# Reshaping an antibody against a Sphingomonas head-tail connector protein

An arginine reached out from a helix of the Sphingomonas head-tail connector protein into a cluster of acidic antibody side chains. It belonged to a strongly basic stretch of the target, bordered by loops that carried another arginine, several acids and a tryptophan. The binder was an antibody Fv, made of heavy and light variable domains. Nothing here was measured experimentally: both the structures and the effects on binding were computational predictions.

Target sequence: MTELVALSDIKNDLGLDPGATDQDARIKRLIKAARRSVEKRIGYSVVGDEPTIPVDDIDVVRQAICLIVATWFALPEGVSVDGRAGSAELPLGVSWLLDPVAKWAED

Starting antibody: VH: QVQLQETGGGLVQPGGSMKISCVTSGFRTSDYDMSWVRQSPGKGLEWVAEIENKYDDYTTYYAPSVKGRFTVSRDDSQNMVYLQMNNLRAEDTGIYYCAQMVHHRYAMDYWGQGTTVTVSS VL: DIVLTQTPLTLPVSPGQRATISCRASQSLALYGVSALNWYQQKPGQPPKLLVHAGRNLASGVPARFSGSGSGTDFTLTIHPVEPEDFATYYCQQTRGTVDTFGGGTKLEIK

The prefixes H: and L: mark heavy- and light-chain residues, and unprefixed residues belong to the target. Numbering runs sequentially along each chain, without an antibody numbering scheme.

In the starting model, that helical arginine, R36, formed salt bridges with H:D33, H:E52 and H:D56. The loop arginine, R84, lay against H:W47 and H:Y61 and paired with H:E50 and L:D100. Elsewhere, the heavy chain reached D49 and the light chain covered W104. A script chose the replacements, and each variant was compared with the parent sequence, meaning the best design up to that point.

1. The first variant combined H:R28K, L:Y32N and L:T98L. In CDR-H1, H:R28 had paired with D49. In CDR-L1, L:Y32 had hydrogen-bonded to S37 and rested against K40, R41, E89 and L90, while L:T98 in CDR-L3 had touched D82, R84 and A85. Together the replacements were expected to enhance affinity, and all were carried forward. H:K28 kept the salt bridge, L:L98 met G83, and L:N32 hydrogen-bonded to R41 and the backbone of A88 and L90. Neighboring L:L31 gained contact with S87 and E89. A compact amide may have suited this loop's exposed backbone better than a ring, although its contribution was not isolated.

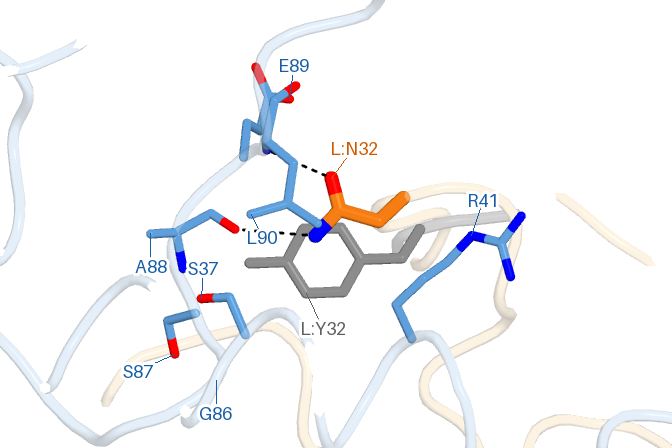
L:Y32N near S37, R41 and the G86–L90 loop, with the old side chain in gray, the new one in orange and target residues in blue. Here and below, any dashes link polar atoms that lie close in one sampled model; some don't hold up in repeat predictions, and the text doesn't count them.

2. H:D56N and L:R96Y each removed a charge. H:D56 in CDR-H2 had touched K32 and formed salt bridges with R35 and R36, and L:R96 in CDR-L3 had paired with E89. The predicted result was reduced affinity, so the parent sequence stayed. H:N56 still lay against K32 and R36 and hydrogen-bonded to R35, but L:Y96 only grazed S87. An amide can copy an aspartate's shape without its attraction to arginine, and the lost charge pairing at either position could have been responsible.

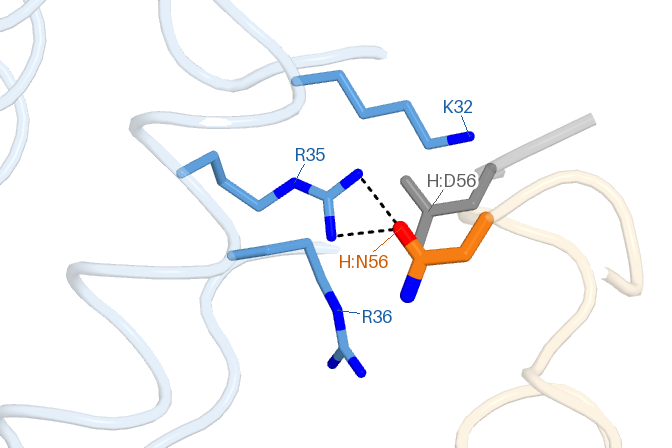
H:D56N beside target residues K32, R35 and R36.

3. Next came H:D33N, L:N32S and L:N57Y. H:D33 in CDR-H1 had paired with R36, L:N32 had engaged R41 and A88–L90, and L:N57 in CDR-L2 had rested on W104. This combination was expected to reduce affinity and was dropped. H:N33 had no lasting hold on the target. L:S32 bonded to the backbone of S87 and A88 but gave up R41, E89 and L90, while L:Y57 stayed on W104 and added a hydrogen bond to its backbone. Neutralizing another partner of R36 was a plausible cost, as was shortening the CDR-L1 side chain.

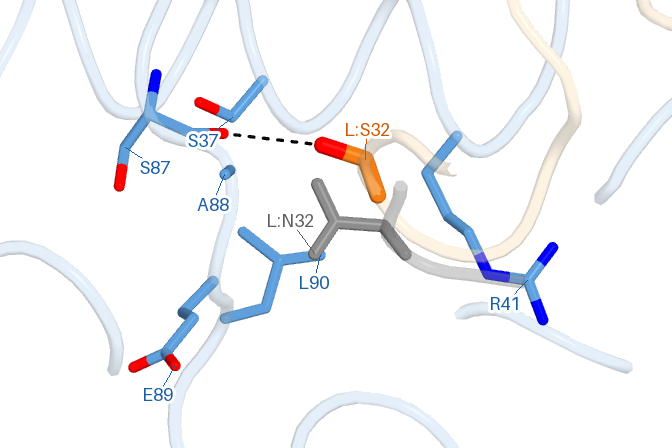
L:N32S among target residues S37, R41 and S87–L90.

4. H:N53G removed a CDR-H2 side chain that had only brushed R36. On its own, this replacement was expected to enhance affinity, and it joined the parent sequence. The glycine made no persistent contact, but H:Y55 now lay against D49, H:H104 reached W104, and H:D56 was no longer close to the like-charged E3. Glycine allows backbone angles that other residues find difficult, so the benefit may have come from letting the loop and its neighbors settle.

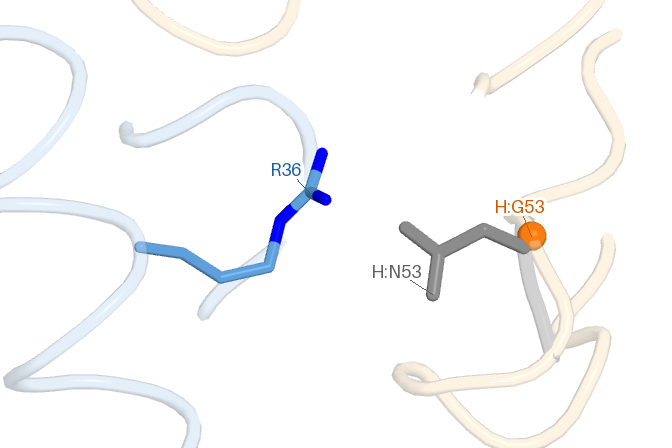
H:N53G near target residue R36.

5. In CDR-H3, H:H104Y enlarged a residue that had touched E39, G43, Y44 and W104 and hydrogen-bonded to the G43 backbone. Predicted affinity was essentially unchanged, and the histidine was kept. The tyrosine covered E39, G43, Y44 and S45, but without that hydrogen bond or the W104 contact. Nearby H:Y106 also lost its hold on R36. The gains and losses may simply have balanced.

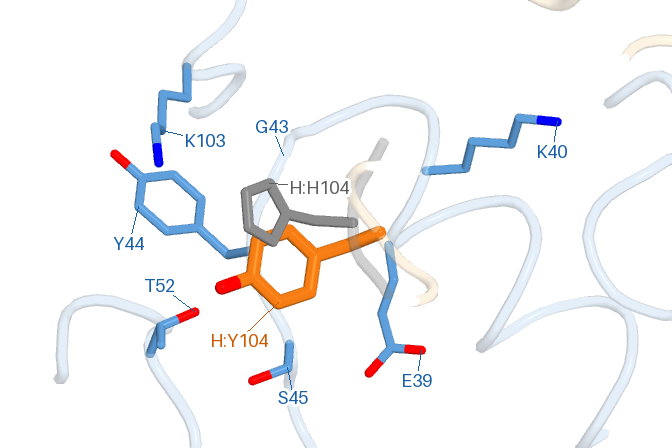
H:H104Y with target residues including E39, G43, Y44 and S45.

6. H:H104S shrank the same histidine, which had spanned E39, G43, Y44 and W104. Here too, no appreciable change in affinity was expected, and the parent sequence stood. Serine touched only E39, and H:Y106 again let go of R36. The contacts did not explain why these losses cost so little. With both a larger and a smaller residue tolerated, the position appeared permissive in this background.

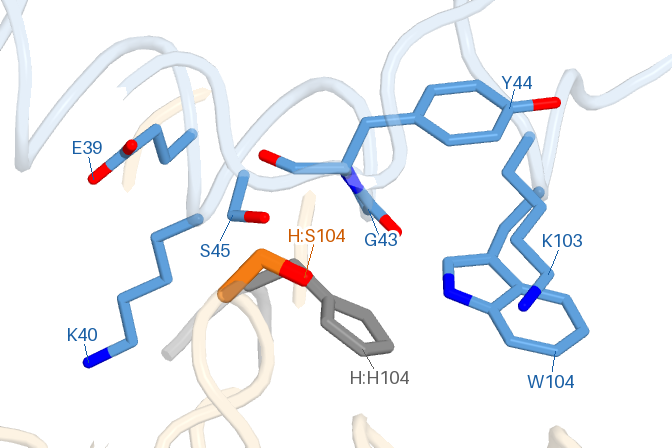
H:H104S with target residues including E39, G43, Y44 and W104.

7. This variant brought together H:S30K, H:E52D and L:R56M. H:E52 in CDR-H2 had bridged K32 and R36, whereas H:S30 in CDR-H1 and L:R56 in CDR-L2 had only skimmed D49 and E106, respectively. Affinity was expected to fall, and none of the replacements was retained. H:K30 gained a salt bridge with D49 and L:M56 grazed D107, but H:D52 paired with R36 alone. Aspartate is one methylene shorter than glutamate, so the cost may have come from keeping the charge while losing the reach to K32.

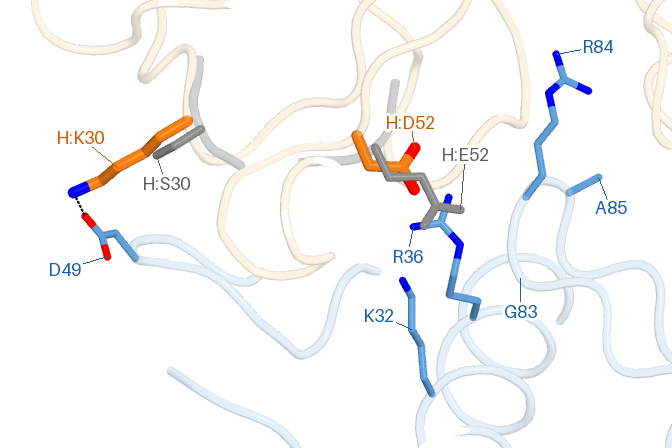
H:E52D and H:S30K with target residues including K32, R36 and D49.

8. H:D31R was paired with H:Y106E. H:D31 in CDR-H1 had touched G48 and hydrogen-bonded to the backbone of D49 and E50, despite sitting near the negative charge of D49. H:Y106 in CDR-H3 had contacted R36, K40, A85 and G86. The pair was expected to leave affinity about where it was and was not adopted. H:R31 formed salt bridges with D49 and E50, while H:E106 found no stable partner and H:K28 lost its close packing with D49. Better charge matching might have offset the missing ring, or neither position may have mattered much.

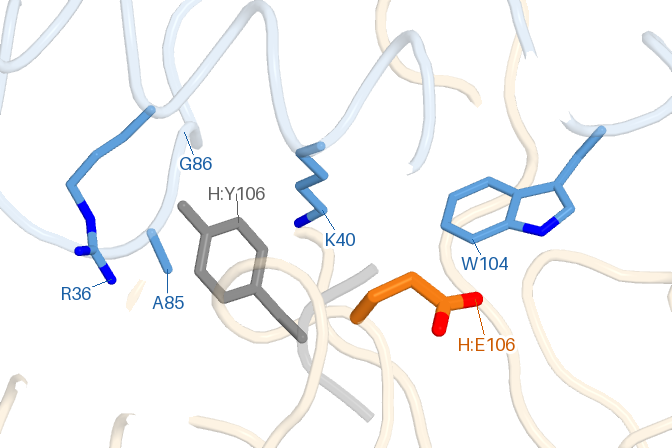
H:Y106E near target residues R36, K40, A85, G86 and W104.

9. H:D31N neutralized the aspartate that had bonded to the D49 and E50 backbone. The prediction was for similar affinity, leaving the parent sequence in place. Asparagine hydrogen-bonded to D49 without the repulsion, but the earlier backbone bonds disappeared, as did the contact between H:Y55 and V47. Relieving an apparent charge conflict brought no net gain, perhaps because the aspartate had been making useful contacts too.

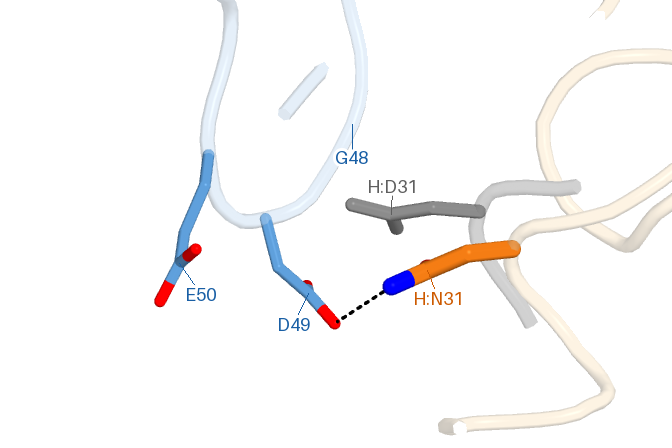
H:D31N beside target residues G48, D49 and E50.

10. H:Y106D and L:N57R each introduced a charge. The tyrosine had lain across R36, K40, A85 and G86, and the asparagine against W104. Enhanced affinity was expected, and both replacements entered the parent sequence. L:R57 kept the W104 contact and added a salt bridge to E106. H:D106 had no consistent contact in this model, while H:H104 moved from G43 and Y44 toward R36. The arginine offered the more visible explanation, since it can both lie along an aromatic ring and pair with an acid, but an aspartate near the basic helix may also have helped.

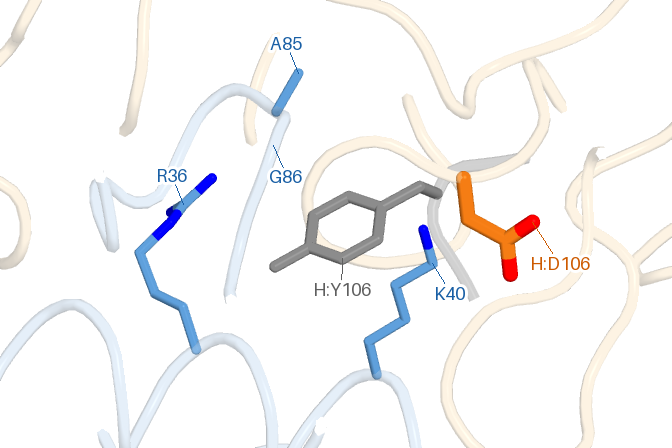
H:Y106D near target residues R36, K40, A85 and G86.

11. H:S30D and H:R105D added negative charge to the heavy chain. H:S30 had been at the edge of D49. H:R105 in CDR-H3 had hydrogen-bonded to K40 through its backbone and lain against the similarly charged R84. Expected affinity hardly moved, and the variant was set aside. H:D30 sat near the negative D49, and H:D105 made only glancing contact with K40. One repulsion may have been traded for another.

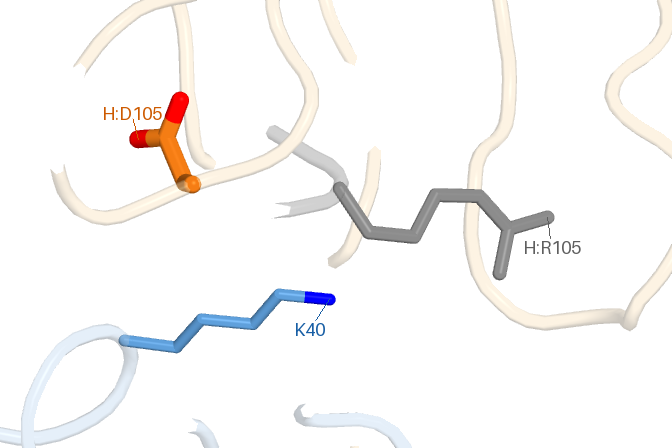
H:R105D near target residue K40, with the old binder laid onto the new pose.

12. H:D31L and H:R105P put nonpolar residues at two polar positions. The aspartate had engaged G48–E50, and the arginine K40 and R84. This variant was expected to reduce affinity sharply and was discarded. Neither new residue held on to the target, the antibody shifted its pose, and H:K28 and H:Y55 lost their packing against D49. Leucine cannot make side-chain hydrogen bonds, and proline may have distorted CDR-H3 by constraining its backbone. Both positions had accepted polar alternatives, but the blame could not be divided between them.

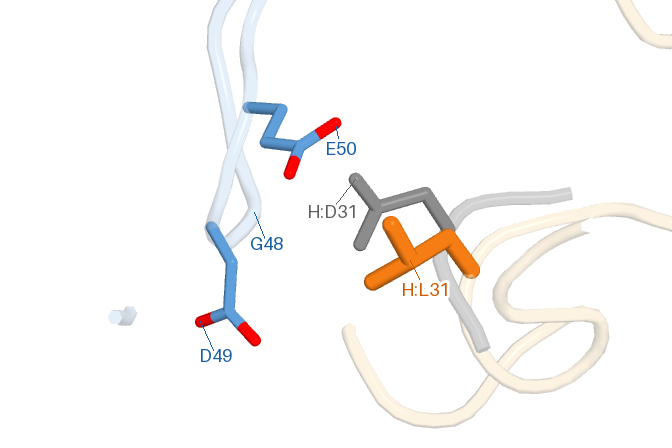
H:D31L beside target residues G48, D49 and E50.

13. H:D31Y, L:N32F and L:R57N were made together. H:D31 had contacted G48–E50, L:N32 had touched E89 and bonded to the L90 backbone, and L:R57 had engaged W104 and E106. A large reduction in affinity was expected, so the parent sequence was retained. H:Y31 hydrogen-bonded to D49, and L:F32 spread across S37, R41, W72, E89 and L90. However, the bond to L90 and the salt bridge to E106 were gone, and H:K28 and H:Y55 no longer nestled against D49. The rings may have disturbed polar interactions that their broad contact could not replace, with the loss of the arginine adding to the cost.

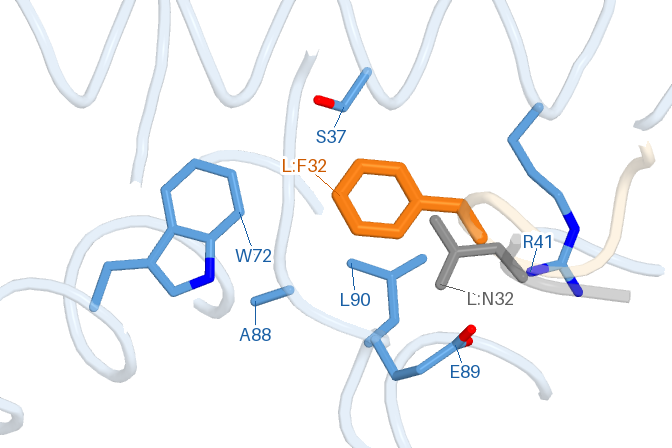
L:N32F among target residues S37, R41, W72 and A88–L90.

14. H:H104Y returned, this time with L:A36K in CDR-L1. The histidine now hydrogen-bonded to R36 and E39, while the alanine had no regular contact with the target. The pair was expected to enhance affinity and was carried forward. H:Y104 stretched across E39, G43, Y44, S45 and A105, and adjacent H:H103 took up contact with R36 and a hydrogen bond to E39. L:K36 merely brushed K40, and H:D31 lost its hold on G48 and D49. The tyrosine had been neutral in variant 5, when H:Y106 was present and lost contacts. Its new surroundings may have suited it better, though an indirect effect of the lysine remained possible.

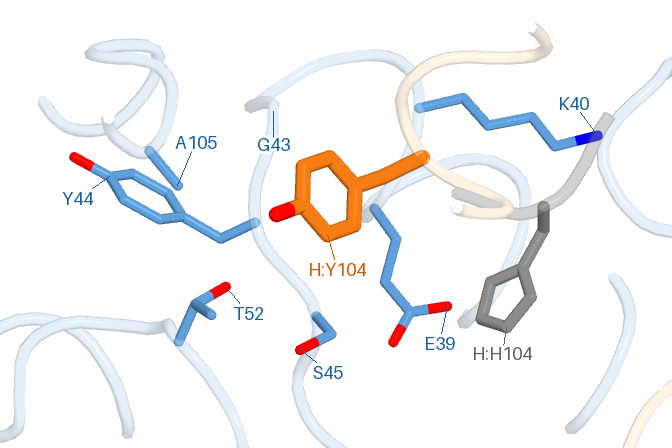
H:H104Y with target residues including E39, G43, Y44, S45 and A105, with the old binder laid onto the new pose.

15. H:Y55F and H:D56E made conservative changes in CDR-H2. H:Y55 had rested on V47 and G48 and hydrogen-bonded to D49, and H:D56 had engaged K32, R35 and R36. The variant was expected to reduce affinity and was not kept. H:E56 preserved the aspartate's interactions, but H:F55 left the V47–D49 loop and touched M1 instead. This suggested that the tyrosine hydroxyl had anchored the ring, although the longer acid could also have strained the loop.

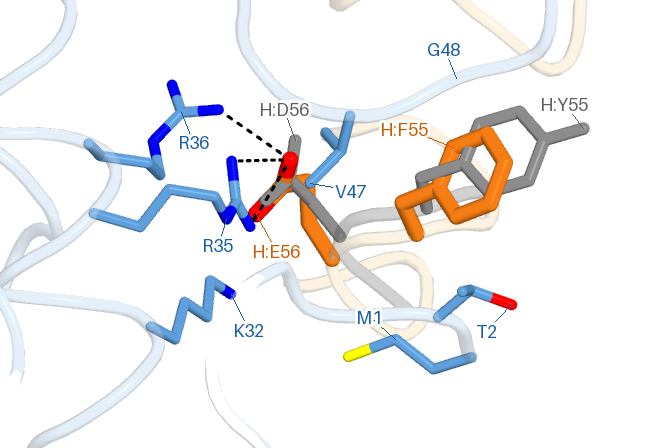
H:Y55F and H:D56E with target residues including M1, K32, R35, R36, V47 and G48.

The best design was variant 14, which carried H:R28K, H:N53G, H:H104Y, H:Y106D, L:Y32N, L:A36K, L:N57R and L:T98L. It was expected to have much higher affinity than the starting antibody, and its interface was predicted with confidence. In its model, H:D106 paired with K40 and H:R105 with D107. L:R57 still lay on W104 but lacked the E106 salt bridge, a reason not to lean too heavily on that explanation.

Final antibody: VH: QVQLQETGGGLVQPGGSMKISCVTSGFKTSDYDMSWVRQSPGKGLEWVAEIEGKYDDYTTYYAPSVKGRFTVSRDDSQNMVYLQMNNLRAEDTGIYYCAQMVHYRDAMDYWGQGTTVTVSS VL: DIVLTQTPLTLPVSPGQRATISCRASQSLALNGVSKLNWYQQKPGQPPKLLVHAGRRLASGVPARFSGSGSGTDFTLTIHPVEPEDFATYYCQQTRGLVDTFGGGTKLEIK

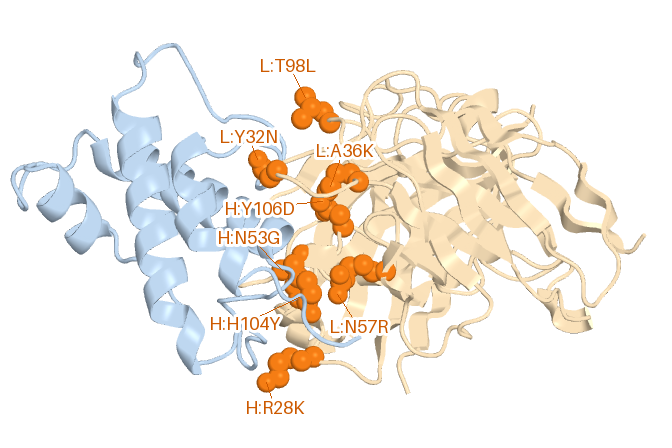
The whole final complex, with the target in pale blue, the binder in pale orange and side chains that differ from the start as orange spheres.

For this target, the predictions favored acids facing the basic helix: H:D33, H:E52 and H:D56 around K32, R35 and R36, with glutamate's reach at H:52 and a flexible glycine at H:53. R84 remained held by the aromatic H:W47 and H:Y61 and the acidic H:E50 and L:D100, though none of these was varied. The V47–D49 loop suited a hydroxyl-bearing ring at H:55 and a basic residue at H:28, while the A88–L90 backbone suited a small amide at L:32. The best model also placed arginine at L:57 against W104, tyrosine at H:104 across E39 and G43–S45, and aspartate at H:106 beside K40.

The predictions argued against neutralizing or shortening the acids around R36, removing the H:Y55 hydroxyl, putting proline at H:105, and placing bulky, largely nonpolar side chains at H:31 or L:32. Those warnings all came from combined replacements, so they applied more firmly to the combinations than to any single residue. Overall, the models favored well-placed charges and hydrogen bonds over sheer contact area.